User: The target is a transcriptional regulator, effector binding domain protein, from Eubacteriales.

Target sequence: MDYEIVTLPEKKAAGITARTNNHAPDMGSVIGGLWERFYARGIYASIPADRRGWVLGIYSNYESDENGDYDMTAACEVTDTAGIPEHLSLCTIPAGRYAKFVVKGDVQQALVQFWTELWSLDLKRAFRADFEEYHGIEGRDAEIHVYIGLKE

Starting minibinder: MKSPDERESVFQKLVEYFKKNGGVSEEDLEEIRKQYGLSPEELDEILESVRKYLGFNSIFYNFLRR

Predicted structure:
């Protein structure tokens, strides 16, 4: 898998959060339920359109590594936290170095393949925050930028 | 109609229509709008949310509501 190392500024995001781990039998339903609620219960729509950026899937608050508990947040990047409904989670993606991957194709196939290959890759991951940034879903040709936080 | 439960019901009905038919006709949309007492703007917002959800649905498909 090819990637580019980039340095990002701090980002803020608003959405809803659930906690799970990669070994939980219900991980798929926890994460998928989060996305369903994000759209079905109007969470996405409640974020003011004039400050909504990209839709993000954020992995954060890692207990340890890929084997421990973590938070998953279904969110939009926001330019300003004013006017965000109080019941939404606010998430900060720390500034720092990230490995950026560009994932294209059928979303399900491409993302499953990406995470499977990532876990075999020898990256110096920080396990602070990782995120998926959704750039387009026209038909079945999605483009997702995945950022993996690096040590240092 | 404004309750989160009523919104969720419309959302799920539209998801099922999209899965079955590949879309929803303007006639069916108007019937749904009238049945649930939605403004055109409310229906448009829910439709947008359905389209975005279906784009992400395949990642974690095991839990879709009926």
């Amino acid at each position: 898998m090819d990637y580019e190392i980039v340095t990002l500024p701090e980002k803020k995001a608003a959405g809803i959060t659930a906690r799970t781990n990669n070994h939980a039998p219900d991980m798929g339903s926890v994460i998928g339920g989060l996305w369903e609620r994000f759209y079905a219960r109007g969470i996405y729509a409640s974020i003011p359109a004039d400050r909504r950026g990209w839709v993000l899937g954020i992995y954060s608050n890692y207990e340890s590594d890929e084997n421990g508990d973590y938070d998953m947040t279904a969110a939009c990047e926001v330019t300003d936290t004013a006017g965000i409904p109080e019941h939404l989670s606010l998430c900060t993606i720390p500034a720092g170095r990230y490995a950026k991957f560009v994932v294209k194709g059928d979303v399900q196939q491409a993302l499953v393949q990406f995470w499977t290959e990532l876990w075999s890759l020898d990256l110096k991951r920080a396990f602070r925050a990782d995120f998926e940034e959704y750039h387009g879903i026209e038909g079945r040709d999605a483009e997702i930028h995945v950022y993996i936080g690096l040590k240092e | 109609m404004k309750s989160p439960d009523e919104r969720e019901s419309v959302f799920q009905k539209l998801v099922e229509y999209f899965k079955k038919n590949g879309g929803v006709s303007e006639e069916d949309l108007e019937e749904i709008r009238k049945q649930y007492g939605l403004s055109p703007e409310e229906l448009d917002e829910i439709l947008e949310s359905v389209r975005k959800y279906l784009g992400f649905n395949s990642i974690f498909y095991n839990f879709l509501r009926r």

Reply: All structures and binding outcomes here are predictions, with no experiment behind them.

User: What do the binder mutations E8D and F63L do?

Reply: Glu8 is in helix 1 and Phe63 in a loop, with unknown contacts because the starting binder cannot be reliably placed on the target. The mutant comes out behind in the prediction. Its placement is also uncertain, so contacts cannot explain the loss.

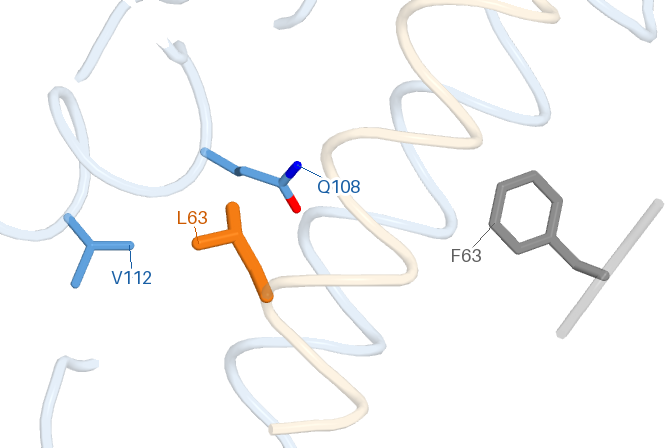
F63L is shown near target Gln108 and Val112, with the old binder overlaid on the new pose, the old side chain gray, the new one orange and target residues blue. Throughout, dashed lines are the polar contacts of just the one model drawn; a bond that most other predictions lack is treated as absent in the text.

User: What about E8W, F11L, F56K and F63T?

Reply: These span helix 1 (Glu8, Phe11), helix 3 (Phe56) and the loop (Phe63), all without assignable partners. The calculation disfavors the set. No dependable binding mode emerges to suggest why, and the starting sequence remains the working design.

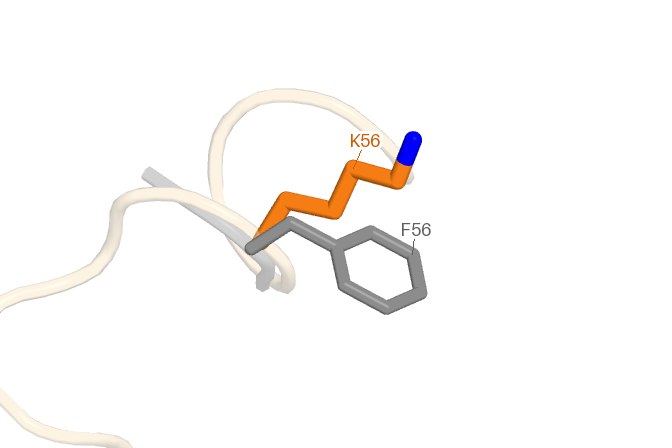
F56K is shown with the old binder overlaid on the new pose and no target residue near enough to draw.

User: And R7F with F60H?

Reply: Neither Arg7 in helix 1 nor Phe60 in the loop has known contacts. This pair is predicted to boost binding greatly and gives the new working design. The binder now has a defined position, with Phe7 against target Ala40, Gly42 and Ala45, while His60 finds no consistent partner. Those small target residues probably leave room for a flat, nonpolar ring, though neither mutation is tested alone.

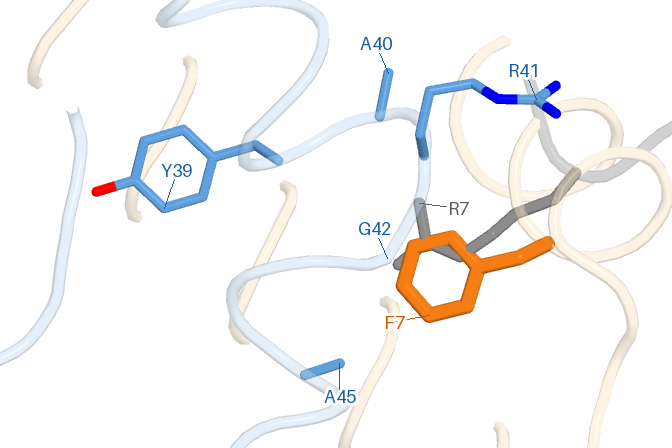
R7F is shown with target Tyr39, Ala40, Arg41, Gly42 and Ala45.

User: How do P4I and F11M fare?

Reply: In helix 1, Pro4 grazes target Ala40 and Arg41, and Phe11 rests on target Tyr39 and Ala40. The mutant is expected to be a much weaker binder. It no longer docks convincingly. Losing the ring at 11 or proline's rigidity near the helix start could be responsible.

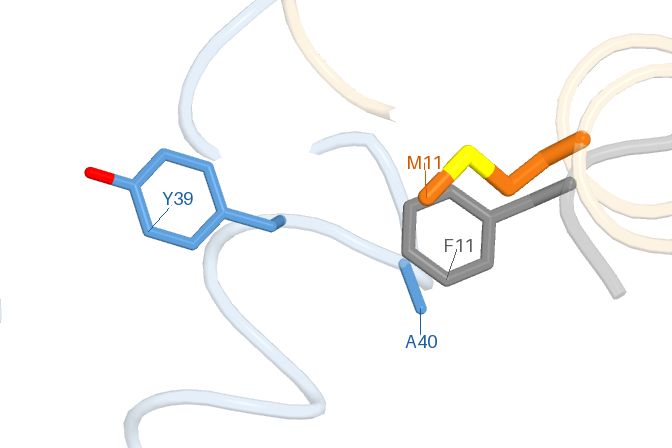
F11M is shown beside target Tyr39 and Ala40.

User: What happens with F7T, F11I and E48K?

Reply: Phe7 and Phe11 cover the patch around target Ala40, while Glu48 in helix 3 lies against target Tyr44. The combination is predicted to be strongly deleterious, leaving no trustworthy contacts. Smaller, beta-branched residues may cover the patch poorly and destabilize helix 1, and the charge reversal could add to the cost.

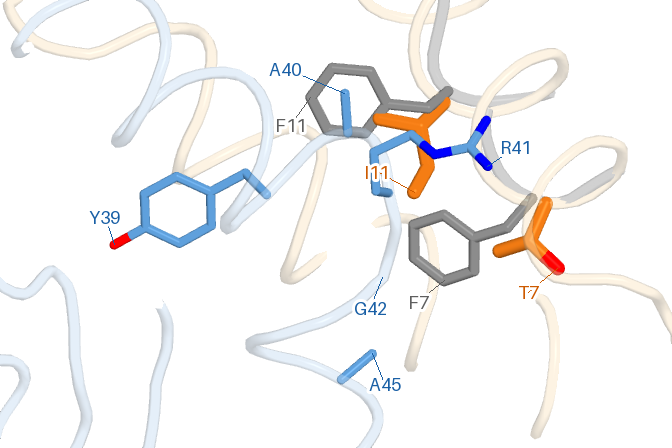
F7T and F11I are overlaid on the earlier pose, near target Tyr39, Ala40, Gly42 and Ala45.

User: What about F11H and L64A?

Reply: Phe11 contacts target Tyr39 and Ala40, and loop residue Leu64 brushes target Met27, Val112 and Thr116. This mutant is disfavored by the calculation. His11 keeps both partners, Ala64 meets target Trp115, and binder Ser49 gains a hydrogen bond to the backbone of target Tyr39. These contacts do not explain the decline, although histidine may be too polar for the spot.

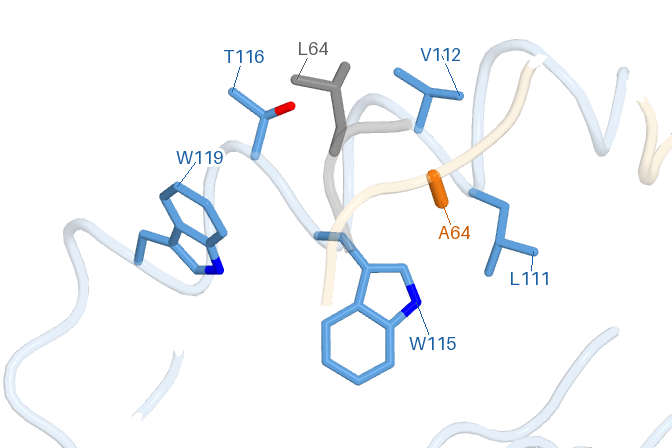
L64A is shown with target Leu111, Val112, Trp115, Thr116 and Trp119.

User: How about E48V, K52R and R66F?

Reply: In helix 3, Glu48 touches target Tyr44, and Lys52 lies along target Tyr39 and Tyr44. The binder's terminal Arg66 meets target Trp115. The changes are predicted to be neutral, so the working design stays. Val48 only skims Tyr44, binder Arg52 keeps both tyrosines and hydrogen-bonds to Tyr44, and Phe66 has no lasting contact. Gains and losses may cancel.

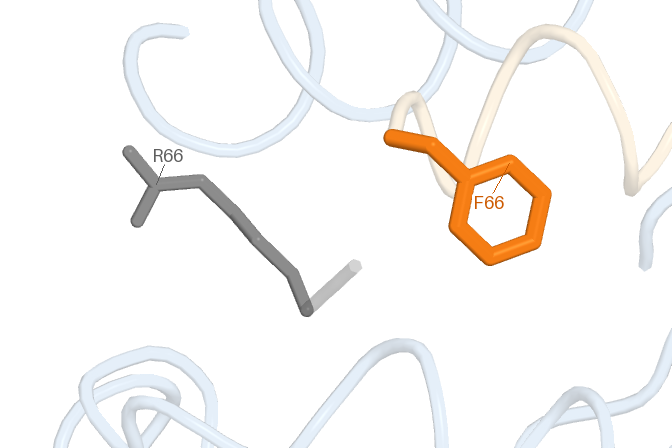
R66F is shown with the old binder overlaid on the new pose and no target residue within drawing range.

User: What do Q12Y and E16K do?

Reply: Both sit in helix 1, where Gln12 lightly touches target Glu36 and Ala40 and Glu16 has no regular partner. The mutant comes out ahead in the prediction, and both mutations are kept. Tyr12 packs against both target residues and hydrogen-bonds to Glu36, while Lys16 stays unengaged. The ring's broader surface is a likely reason, though the charge change might also suit this acidic target.

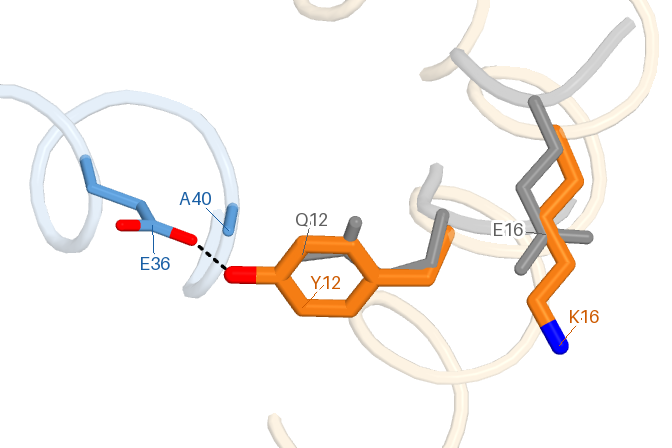
Q12Y and E16K are shown with target Glu36 and Ala40.

User: And Y12F, V50A and G55A?

Reply: Tyr12 has the contacts just described. In helix 3, Val50 makes no sustained target contact and Gly55 just reaches target Ile137. The calculation favors this mutant, which becomes the working design. Phe12 retains Glu36 and Ala40 without the hydrogen bond, suggesting that the hydroxyl is dispensable. Ala50 remains off the interface, while Ala55 settles against Ile137, plausibly adding nonpolar contact and steadying the helix.

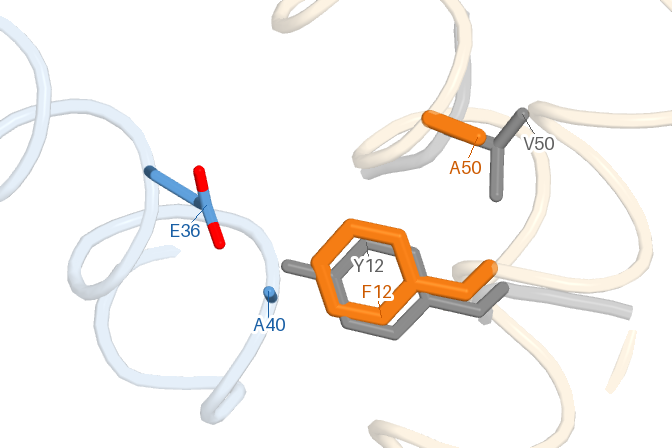
Y12F and V50A are shown with target Glu36 and Ala40.

User: What comes of F12D, E45D and S49F?

Reply: Phe12 sits on target Glu36 and Ala40. In helix 3, Glu45 grazes target Ala45, and Ser49 grazes target Tyr39, Tyr44 and Ala45. These mutations are predicted to diminish binding sharply, and the binder's position becomes uncertain. Asp12 may repel Glu36, and a bulky Phe49 may crowd the interface.

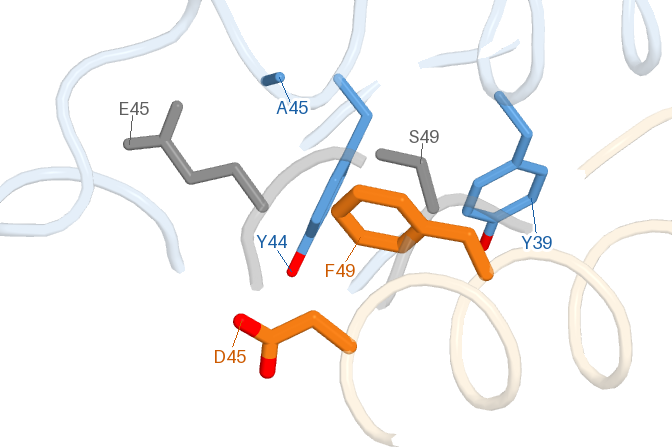
S49F and E45D are shown with target Tyr39, Tyr44 and Ala45.

User: What about F7I with Y53N?

Reply: Phe7 covers target Ala40, Gly42 and Ala45, and Tyr53 in helix 3 leans on target Glu36 and Tyr39. The mutant falls far behind in the prediction, with no reliable docking. Isoleucine is still hydrophobic, so ring shape may matter at 7, but losing Tyr53 could equally account for the result.

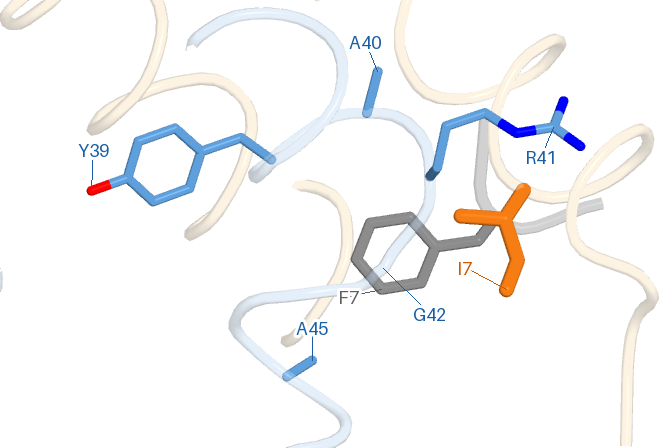
F7I is shown with target Tyr39, Ala40, Arg41, Gly42 and Ala45.

User: And E48D, Y53D and H60F?

Reply: Glu48 packs against and hydrogen-bonds to target Tyr44, and forms a salt bridge with target Arg52. Tyr53 meets target Glu36 and Tyr39, while His60 touches target Trp35 and hydrogen-bonds to target Tyr134. The calculation heavily disfavors the set, and new contacts cannot be assigned. Asp48 may be too short for its partners, Asp53 would put negative charge near Glu36, and Phe60 cannot make histidine's side-chain hydrogen bonds. Any of these could contribute.

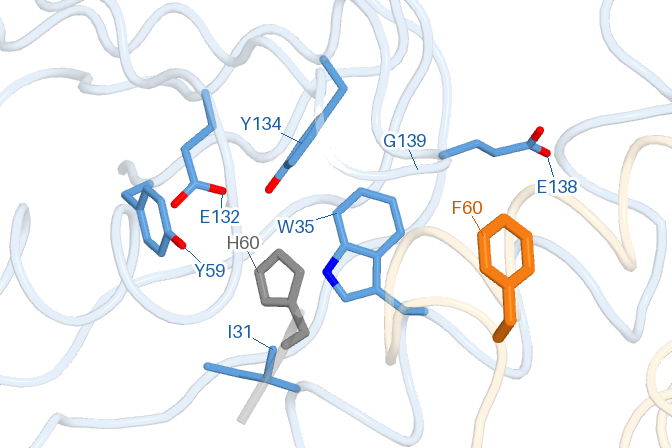
H60F is overlaid on the earlier pose, among target residues including Trp35, Tyr134 and Gly139.

User: How do F7T, E8W and F12K fare?

Reply: All three original residues surround target Ala40, with Glu8 also forming a salt bridge to target Arg41 and Phe12 reaching target Glu36. A far weaker binder is expected. No clear binding mode survives, probably because helix 1 gives up two fitted rings and a charge pair at once.

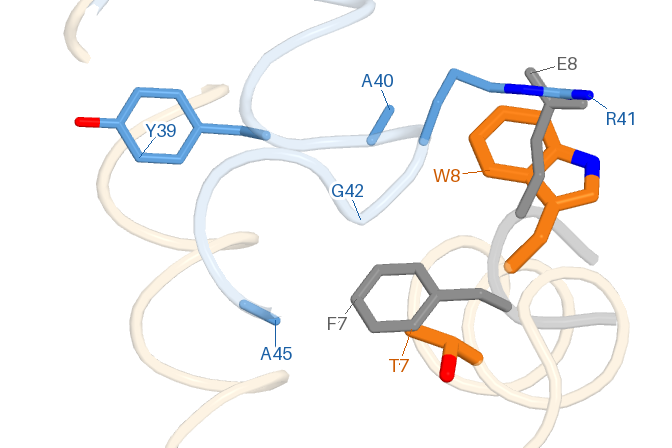
F7T and E8W are shown with target Tyr39, Ala40, Arg41, Gly42 and Ala45.

User: What do F11L and A55N do?

Reply: Phe11 spans target Tyr39 and Ala40, and Ala55 abuts target Ile137. The pair is predicted to be deleterious. Leu11 holds only Ala40, and Asn55 sets a polar group against Ile137, both plausibly poorer fits. Elsewhere, binder Phe12 loses target Glu36 and binder Glu8 approaches that like charge. New contacts from binder Glu45 to target Arg52 (a salt bridge) and binder Tyr53 to target Ala40 apparently do not compensate.

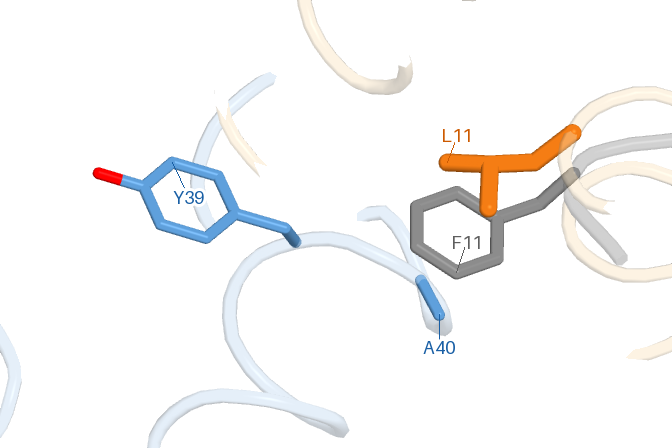
F11L is shown beside target Tyr39 and Ala40.

User: What about E45I, F56L, N57L and S58G?

Reply: In helix 3, Glu45 skims target Ala45, Phe56 nestles among target Trp35, Tyr39, Tyr134 and Ile137, and Asn57 has no stable partner. Loop residue Ser58 makes a backbone hydrogen bond to target Gln108. The mutant is expected to be a stronger binder and becomes the working design.

Leu56 keeps all those neighbors except Tyr39, and its backbone now bonds to Gln108. Ile45 brushes Ala45, Leu57 brushes Gln108, and Gly58 disengages. Binder Ile59 and His60 lose target Ile137 and Trp35, respectively. The helix end may sit more comfortably, but the contacts do not clearly explain the gain.

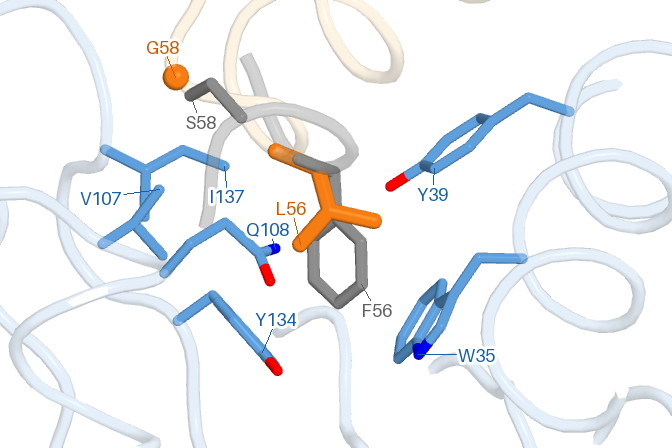
F56L and S58G are shown with target Trp35, Tyr39, Gln108, Tyr134 and Ile137.

User: And F11Y with L56T?

Reply: Phe11 rests on target Tyr39 and Ala40, while Leu56 contacts target Trp35, Tyr134, Ile137 and Gln108. This pair is predicted to diminish binding greatly. Tyr11 retains both partners, but Thr56 keeps only Tyr134 and loses the backbone hydrogen bond. That points to threonine being too small and polar here, without excluding a cost from the hydroxyl at 11.

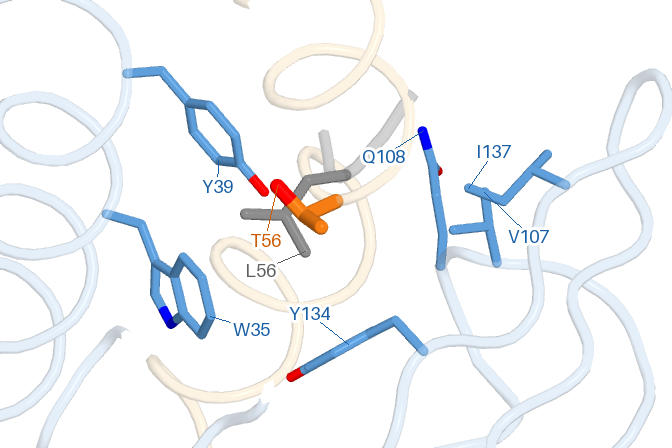
L56T is shown with target Trp35, Tyr39, Gln108, Tyr134 and Ile137.

User: Which design is best overall?

Reply: The working design carrying R7F, Q12F, E16K, E45I, V50A, G55A, F56L, N57L, S58G and F60H comes out far ahead of the start in the prediction, with a confidently modelled interface.

Final sequence: MKSPDEFESVFFKLVKYFKKNGGVSEEDLEEIRKQYGLSPEELDIILESARKYLALLGIHYNFLRR

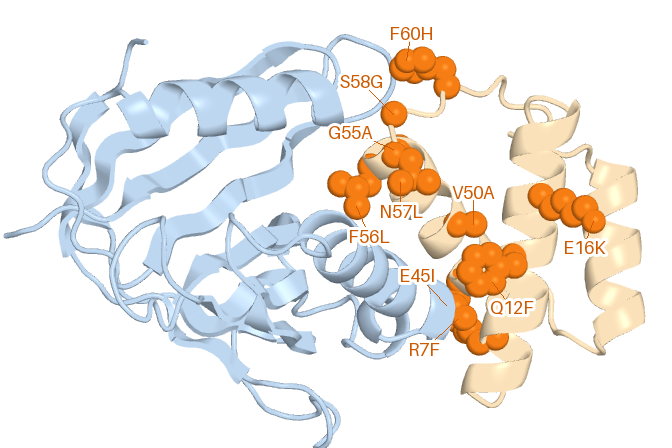
The whole final complex shows the target in pale blue and the binder in pale orange, with side chains that differ from the start as orange spheres.

User: What does this target want from a binder?

Reply: The predictions favor phenylalanines at binder positions 7, 11 and 12, gathered around target Ala40, with acidic Asp5 and Glu8 pairing with target Arg41. In helix 3, they favor a design with Glu48 reaching target Tyr44 and Arg52, a long lysine or arginine at 52 along target Tyr39 and Tyr44, and aromatic Tyr53 against target Glu36 and Tyr39. A small nonpolar Ala55 suits target Ile137, and a larger hydrophobe at 56, leucine in the best design, suits the cluster of target Trp35, Tyr134 and Ile137. Binder His60 finishes against target Gly139 and Arg140.

The calculations argue against removing the rings at 7, 12 and 53, replacing Phe11, placing acids near target Glu36, and putting polar side chains at 55 or 56. Every mutant combines several mutations, so these preferences for individual positions remain inferences.